Reshaping a minibinder against MarR

The target was the multiple antibiotic resistance protein MarR from Candidatus Venteria ishoeyi: MIVHIMHTGHLLDNKVSTMLKEFAITHVQFNILKVLEAAHPEPLSVGEIKHGVLFSNSDVTRIIDRLVNKKLVERELCPNNRRKMDIKMSSDGFELLKRIAPKLTETFDDYYERNISDKDAQNIISLLKKIKG

The starting design was a 65-residue minibinder: MSTVDIMYALYMILQIIMHIYELRRAAEESGSEDSEEFKDELEEAEEQLDYYFDLLEKLEAAASN

The predicted pose of the binder on its target:
């Protein structure tokens, strides 16, 4: 069972990575954009972004710098002058995610439709919650 | 609320569980299950898992309304 789950997860990861190459972004760059999207309209600090970023060995600050250079993400000094930069997604970042969304849906539907019903998905969520703890 | 957002959260949960499995396996193979480095990595991965389960709960609540 665990070997099958690992194989399935790697196949899906490969499909997502291949799709993202069409938009010239990496997995971790996309991950950060999705974290910012979920928090919108609230900006996040780097520390807050890290809560949703899987790739723990990655320098999240450096990756955010790259996203700022691509104009997908904006840094803003906090008005309360806490010496922290607030980070939020730009309008170009939202437009990019809008273009990716249908491709991401297609990637998941091709895989999901073959093997998993909506009931199975809810059962998987329930089982994962038990495994966690 | 978008179905794709729920699917993405599930995808991330799967990736994190795979990562936890790989961390545990690497620690077992190297005999470092008690190391501070392993414990820190596992704790970080568990915090990331909490983030996506919380996100999923919010997305499911929104879909019910």
């Amino acid at each position: 069972m665990i070997v099958h789950i690992m194989h399935t997860g790697h196949l899906l990861d490969n499909k997502v990575s291949t799709m993202l190459k069409e938009f010239a972004i990496t997995h971790v760059q996309f991950n950060i954009l999705k974290v910012l999207e979920a928090a919108h309209p609230e900006p996040l600090s780097v520390g807050e972004i890290k809560h949703g970023v899987l790739f723990s060995n990655s320098d999240v600050t450096r990756i955010i710098d790259r996203l700022v250079n691509k104009k997908l993400v904006e840094r803003e000094l906090c008005p309360n002058n806490r010496r922290k930069m607030d980070i939020k997604m730009s309008s170009d970042g939202f437009e990019l995610l809008k273009r990716i969304a249908p491709k991401l849906t297609e990637t998941f539907d091709d895989y999901y439709e073959r093997n998993i019903s909506d009931k199975d998905a809810q059962n998987i969520i329930s089982l994962l919650k038990k495994i966690k703890g | 609320m978008s179905t794709v957002d729920i699917m993405y959260a599930l995808y991330m949960i799967l990736q994190i569980i795979m990562h936890i499995y790989e961390l545990r396996r690497a620690a077992e193979e190297s005999g470092s299950e008690d190391s501070e480095e392993f414990k820190d990595e596992l704790e970080e991965a568990e915090e990331q898992l909490d983030y996506y389960f919380d996100l999923l709960e919010k997305l499911e609540a929104a879909a019910s309304n």

The binder's first helix lay against MarR's N-terminal helix and reached target residues Phe30, Lys34 and Phe108. Its second helix met the target's His51 to Leu54 stretch, where a helix runs into a loop, and the helical surface from Ile125 to Lys132. All structures and effects were computed by comparing predicted interfaces, not measured. Each mutant was made from the running best, and its swaps were carried forward only if it did better.

The first mutant was p.Val4Phe/p.Met7Leu. Binder Val4 had rested on target Leu104 and Thr105, and binder Met7 on target Phe108. The variant was predicted to bind less tightly than the starting design. The phenylalanine reached target Lys34, Ala101, Leu104 and Phe108, and the leucine touched target Phe108 and Tyr112, but binder Gln48 slipped off target Leu54. Added bulk may have shifted the binder.

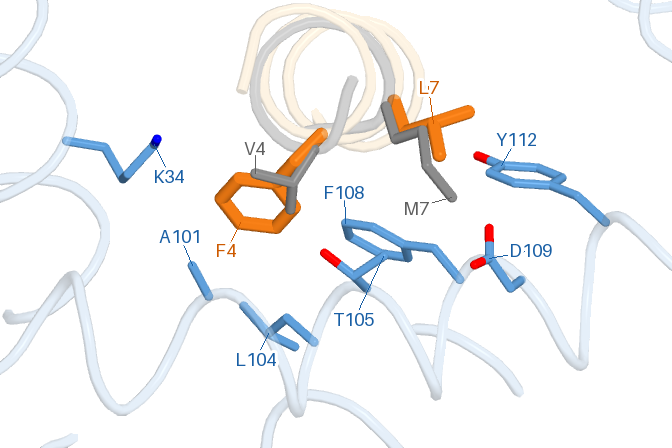
Swaps p.Val4Phe/p.Met7Leu near target Leu104 and Phe108, with old side chains gray, new ones orange and target residues blue. Dashes in these pictures mark polar contacts in a single prediction; the description keeps to bonds found in a majority of the models.

In p.Met7Leu/p.Tyr8Met, the same leucine accompanied a swap of binder Tyr8, which had lain against target Phe30 and Lys34. The modelled complex seemed far more loosely bound. No reliable pose emerged. Since Leu7 had allowed one before, suspicion fell on the missing ring.

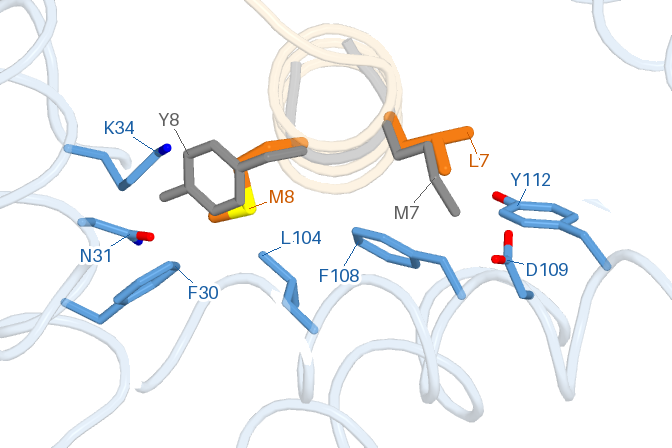
Swaps p.Met7Leu/p.Tyr8Met near target Phe30, Lys34 and Phe108.

Next came p.Met12Tyr/p.Leu49Gln. Binder Met12 had grazed target Asn31, Gly52 and Leu54, while binder Leu49 had leaned on target Lys132. The pair was expected to lower affinity. The binder could not be placed with confidence, so contacts offered no explanation.

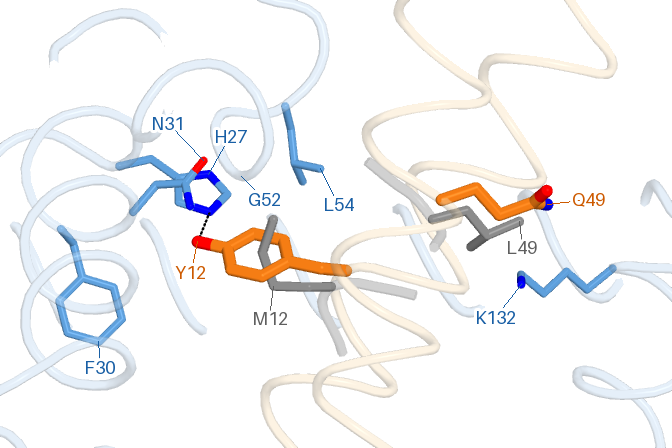
Swaps p.Met12Tyr/p.Leu49Gln near target Asn31, Leu54 and Lys132.

Mutant p.Gln15Leu/p.Gln48Asn replaced two binder glutamines. Gln15 had hydrogen-bonded to the backbone of target Gly9, and Gln48 to that of target Val53 while touching neighboring Leu54. The variant was predicted to bind more tightly and became the running best. The leucine packed against target Asp13 and Leu54, and the asparagine bonded to the backbone of target His51. Either the nonpolar packing or the relocated bond could have helped.

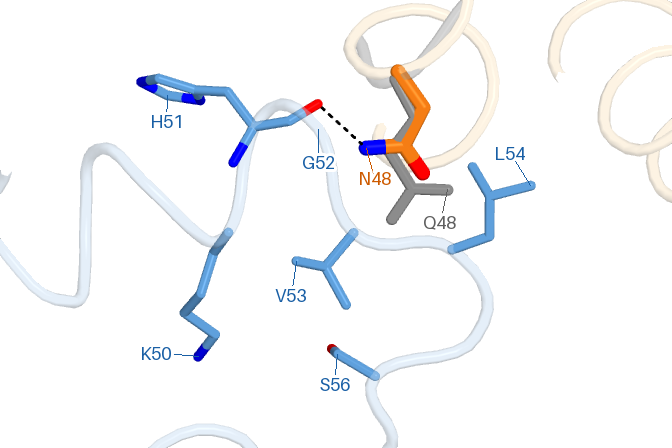
Swap p.Gln48Asn beside target His51, Val53 and Leu54.

In p.Tyr11Phe/p.Tyr52Trp, two binder tyrosines changed. Tyr11 had sat among target Leu12, Asp13, Val16, His27 and Phe108, hydrogen-bonding to Asp13 and His27. Tyr52 had bonded to target Asn31 and the Gly52 backbone. The modelled complex seemed more tightly bound, and both swaps were kept. The phenylalanine retained the same neighbors without the bonds, and the tryptophan held target Gly52 but released Asn31. Binder Tyr8 now bonded to target His27, and binder Leu55 reached target Ala38. The pocket around position 11 apparently needed no hydroxyl on that ring.

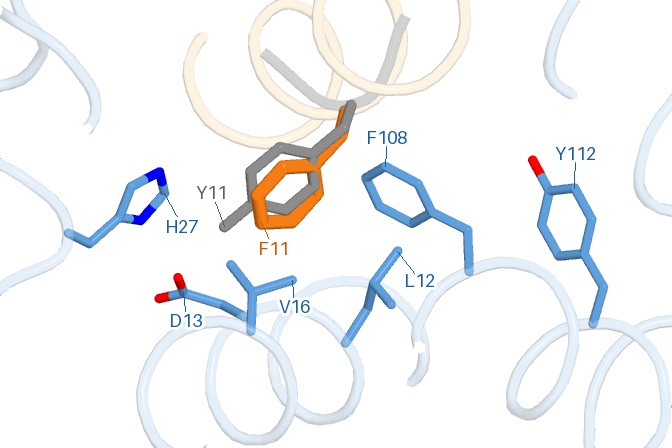
Swap p.Tyr11Phe among target Asp13, Val16, His27 and Phe108.

Mutant p.Met18Leu/p.Asn48Ile followed. Binder Met18 had covered target Met6, Gly9 and His10, and binder Asn48 by now bonded to the target backbone at Lys50, His51 and Val53. The swaps were expected to leave affinity about intact and were not kept. The leucine traded target His10 for Ile5, while the isoleucine lay along target Gly52, Val53 and Leu54. New packing may have balanced lost hydrogen bonds.

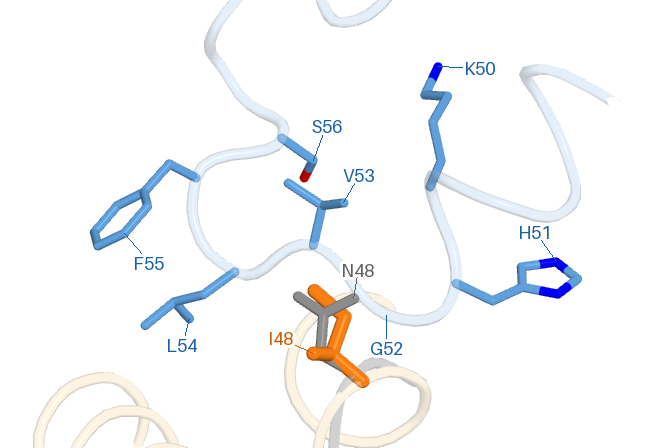
Swap p.Asn48Ile beside target Gly52, Val53 and Leu54.

Mutant p.Tyr8Met/p.Asn48Gln lengthened that backbone-binding amide and replaced binder Tyr8, then touching target His27, Phe30, Lys34, Leu104 and Phe108. The variant was predicted to bind far less tightly than the running best. Its placement was uncertain. Glutamine had been accommodated in the starting design, making Met8 the likelier cause.

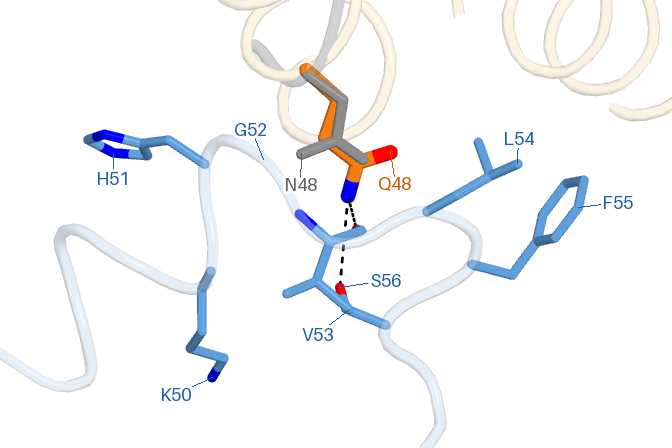
Swap p.Asn48Gln beside target Lys50, His51 and Val53.

In p.Ile16Thr/p.Asn48Ile, binder Ile16 had touched target Leu54, and binder Asn48 the nearby target backbone. With these swaps, the modelled complex seemed more tightly bound, giving a new running best. The threonine stayed on target Leu54, the new isoleucine packed against target Val53 and Leu54, and binder Trp52 gained target Val35. A branched hydrocarbon plausibly suited this nonpolar loop, but Ile48 had brought no net gain alongside Leu18, so neither swap earned sole credit.

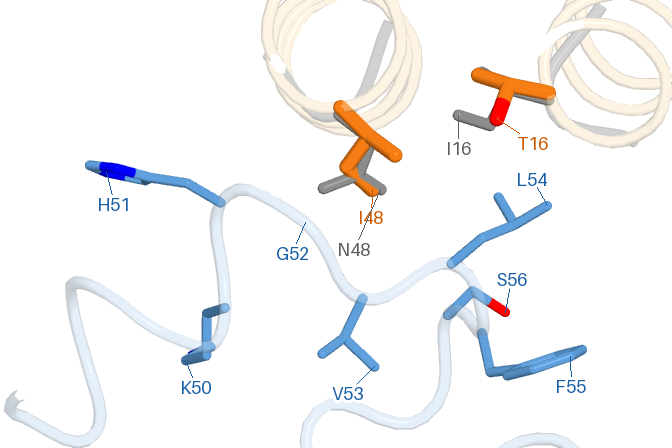
Swaps p.Ile16Thr/p.Asn48Ile around target Val53 and Leu54.

Then came p.Tyr21Phe/p.Ile48Met. Binder Tyr21 had contacted target Ile2 and Met6, and binder Ile48 target Val53 and Leu54. The pair was expected to lower affinity. The methionine added target Gly52, but the phenylalanine lost target Met6. That loss, or the cost of ordering a flexible methionine, may have been responsible.

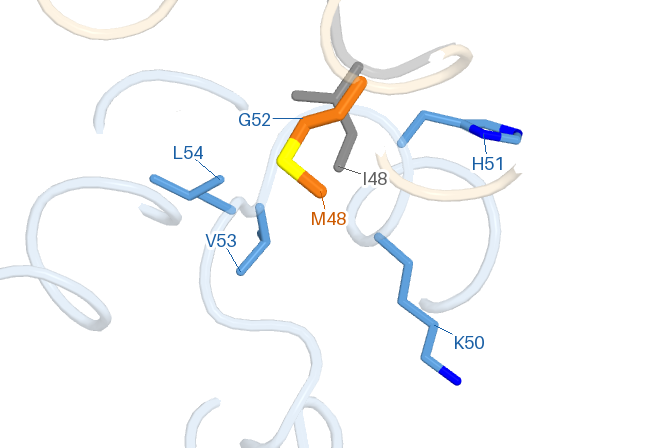
Swap p.Ile48Met beside target Gly52, Val53 and Leu54.

Mutant p.Glu22Lys/p.Ala63Lys altered binder Glu22, which had touched target Met6 and hydrogen-bonded to target His10, and binder Ala63, which had no lasting partner. The variant was predicted to bind about as well as the running best. Binder Lys22 kept the same partners, suggesting that charge mattered little there.

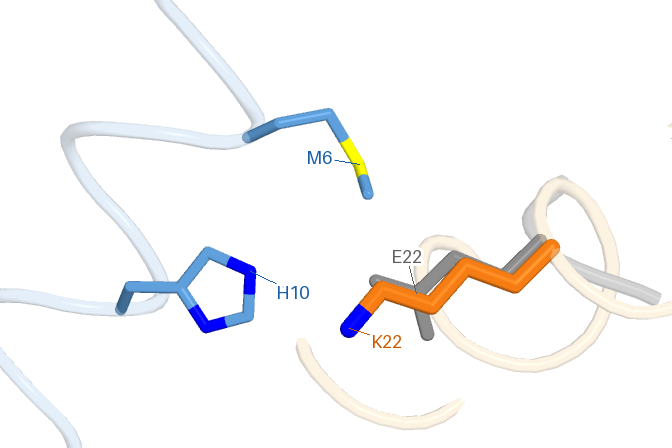
Swap p.Glu22Lys beside target Met6 and His10.

In p.Leu10Ala/p.Glu47Gln, binder Leu10 had rested on target Ile125, and binder Glu47 had brushed target His51. The modelled complex seemed about as tightly bound as before. The alanine only skimmed target Ile125 and Leu128, and the glutamine remained marginal, so both positions were probably peripheral.

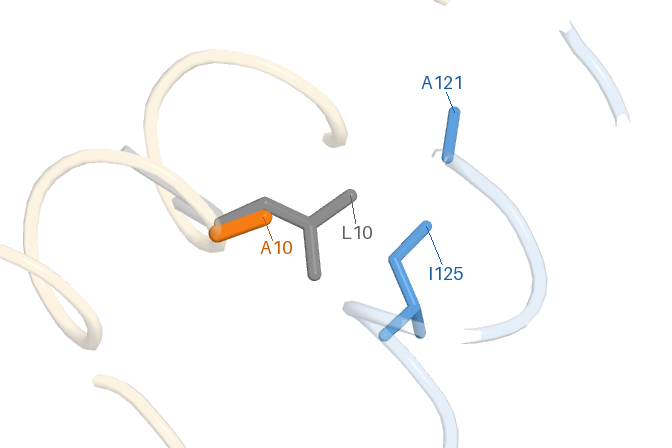
Swap p.Leu10Ala near target Ala121 and Ile125.

Mutant p.Ile17Ala/p.Arg24Lys changed binder Ile17, which had lain on target Leu128, and binder Arg24, which lacked a consistent contact. Affinity was expected to stay roughly intact. The alanine met target Ile131 instead, while binder Leu10 and Leu56 left target Ile125. This patch again appeared forgiving.

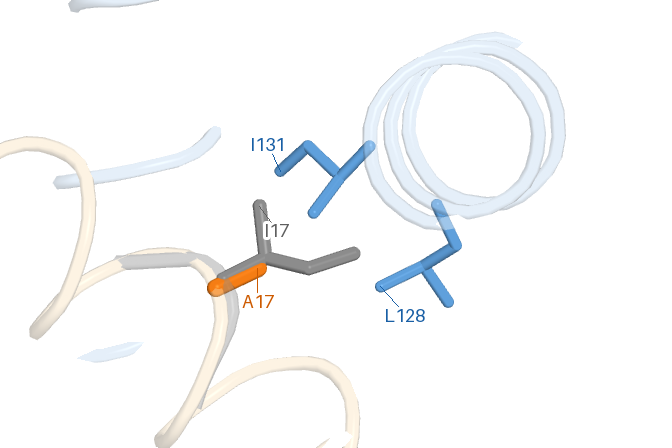
Swap p.Ile17Ala near target Leu128 and Ile131.

In p.Leu15Asn/p.Ile48Lys, binder Leu15 had packed against target Asp13, and binder Ile48 against target Val53 and Leu54. The variant was predicted to bind far less tightly. The asparagine touched target Leu54, and the lysine hydrogen-bonded to target Asn57 and the Val53 backbone, but binder positions 19 and 48 both lost target Leu54. The new bonds probably could not repay the lost packing and the cost of stripping water from polar groups.

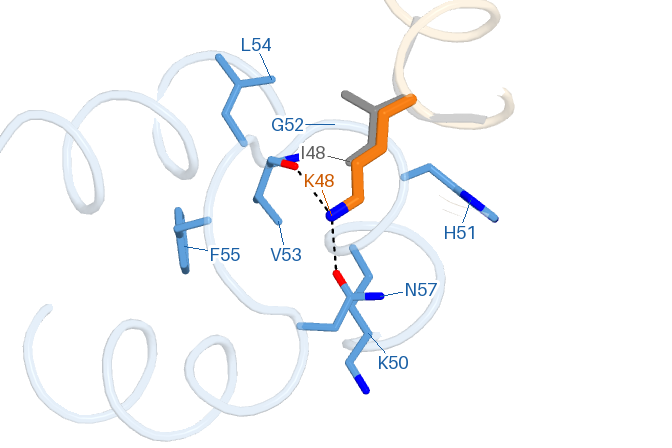
Swap p.Ile48Lys beside target Val53, Leu54 and Asn57.

Mutant p.Tyr8Leu/p.Glu47Leu replaced binder Tyr8, bonded to target His27 and nestled against Phe30, Lys34 and Phe108, along with binder Glu47 at the edge of target His51. The modelled complex seemed much more loosely bound, with no dependable arrangement. Position 47 had tolerated a change earlier, which pointed tentatively to the tyrosine.

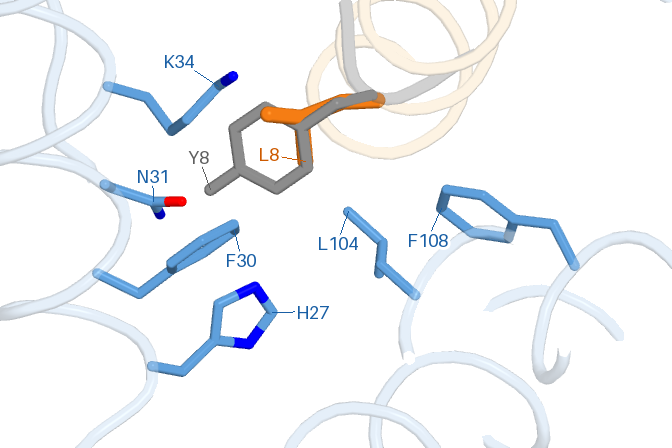
Swap p.Tyr8Leu among target His27, Phe30 and Lys34.

In p.Tyr8Val/p.Ile13Trp, the same tyrosine changed together with binder Ile13, a neighbor of target Leu128. The swaps were expected to lower affinity sharply. The pose was unresolved, though a gap left by valine and crowding by tryptophan were both plausible causes.

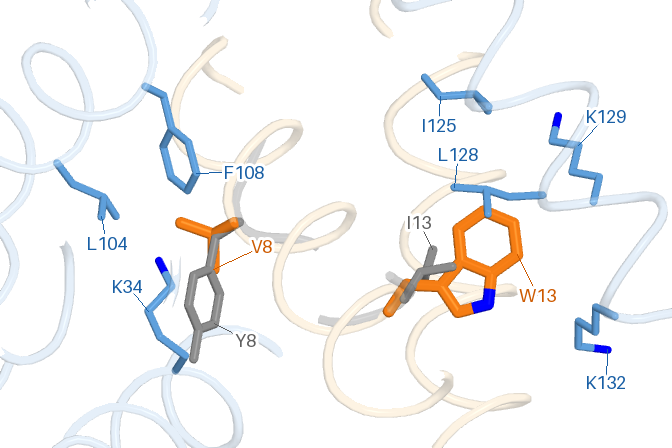
Swaps p.Tyr8Val/p.Ile13Trp near target Lys34, Phe108 and Leu128.

Mutant p.Tyr8Lys/p.Phe11Lys exchanged the binder rings that shared target His27 and Phe108. The variant was predicted to bind far less tightly, and no trustworthy pose was found. Burying positive charges among largely nonpolar target residues was probably costly.

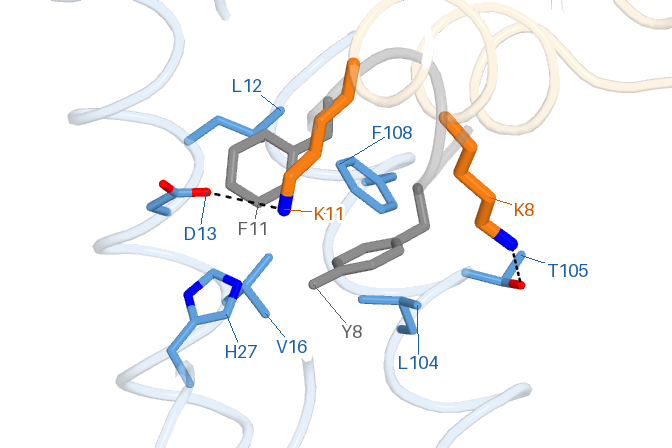
Swaps p.Tyr8Lys/p.Phe11Lys near target Val16, His27 and Phe108.

In p.Tyr8Phe/p.Leu15Tyr, binder Tyr8 had bonded to target His27, and binder Leu15 had touched target Asp13. The modelled complex seemed far more loosely bound. The phenylalanine preserved the ring packing but lacked the bond. The new tyrosine bonded to target Asp13 and reached target Leu54 and Phe55, while binder Phe11 lost target Val16. The missing hydroxyl, the bulk at position 15, or both could have been responsible.

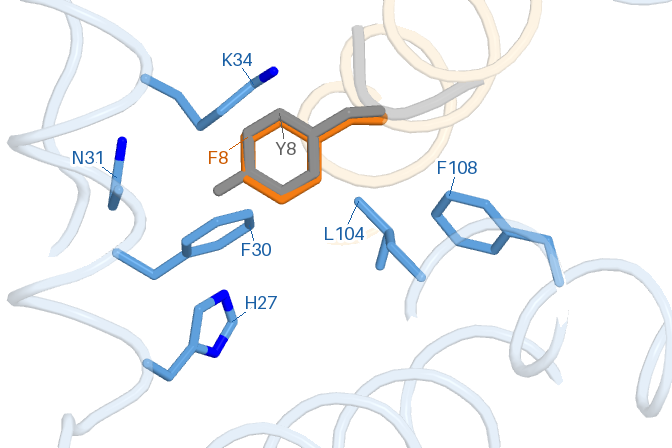
Swap p.Tyr8Phe among target His27, Phe30 and Phe108.

The overall best design carried p.Tyr11Phe/p.Gln15Leu/p.Ile16Thr/p.Gln48Ile/p.Tyr52Trp, had a confidently modelled interface, and was predicted to bind far better than the start: MSTVDIMYALFMILLTIMHIYELRRAAEESGSEDSEEFKDELEEAEEILDYWFDLLEKLEAAASN

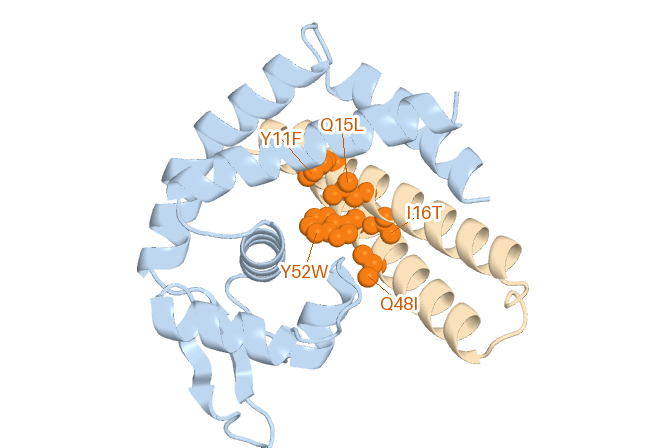
The final complex, with the target pale blue, the binder pale orange and side chains differing from the start as orange spheres.

The predictions favored an aromatic center on the binder's first helix: tyrosine at 8, bonded to target His27 and packed against Phe30, Lys34 and Phe108, and phenylalanine at 11, beside target Leu12 and Val16. Around it, they favored binder Leu15 against target Asp13, binder Thr16 and Ile48 on the target's Val53 and Leu54 loop, and binder Trp52 against target Val35 and Gly52, although every gain came from paired swaps. Binder positions 10, 17, 22, 24, 47 and 63 tolerated the changes tried. The predictions disfavored every mutant that replaced binder Tyr8, including the one with lysines at 8 and 11, and the pairing of asparagine at 15 with lysine at 48. Extra contacts or hydrogen bonds alone did not ensure tighter predicted binding.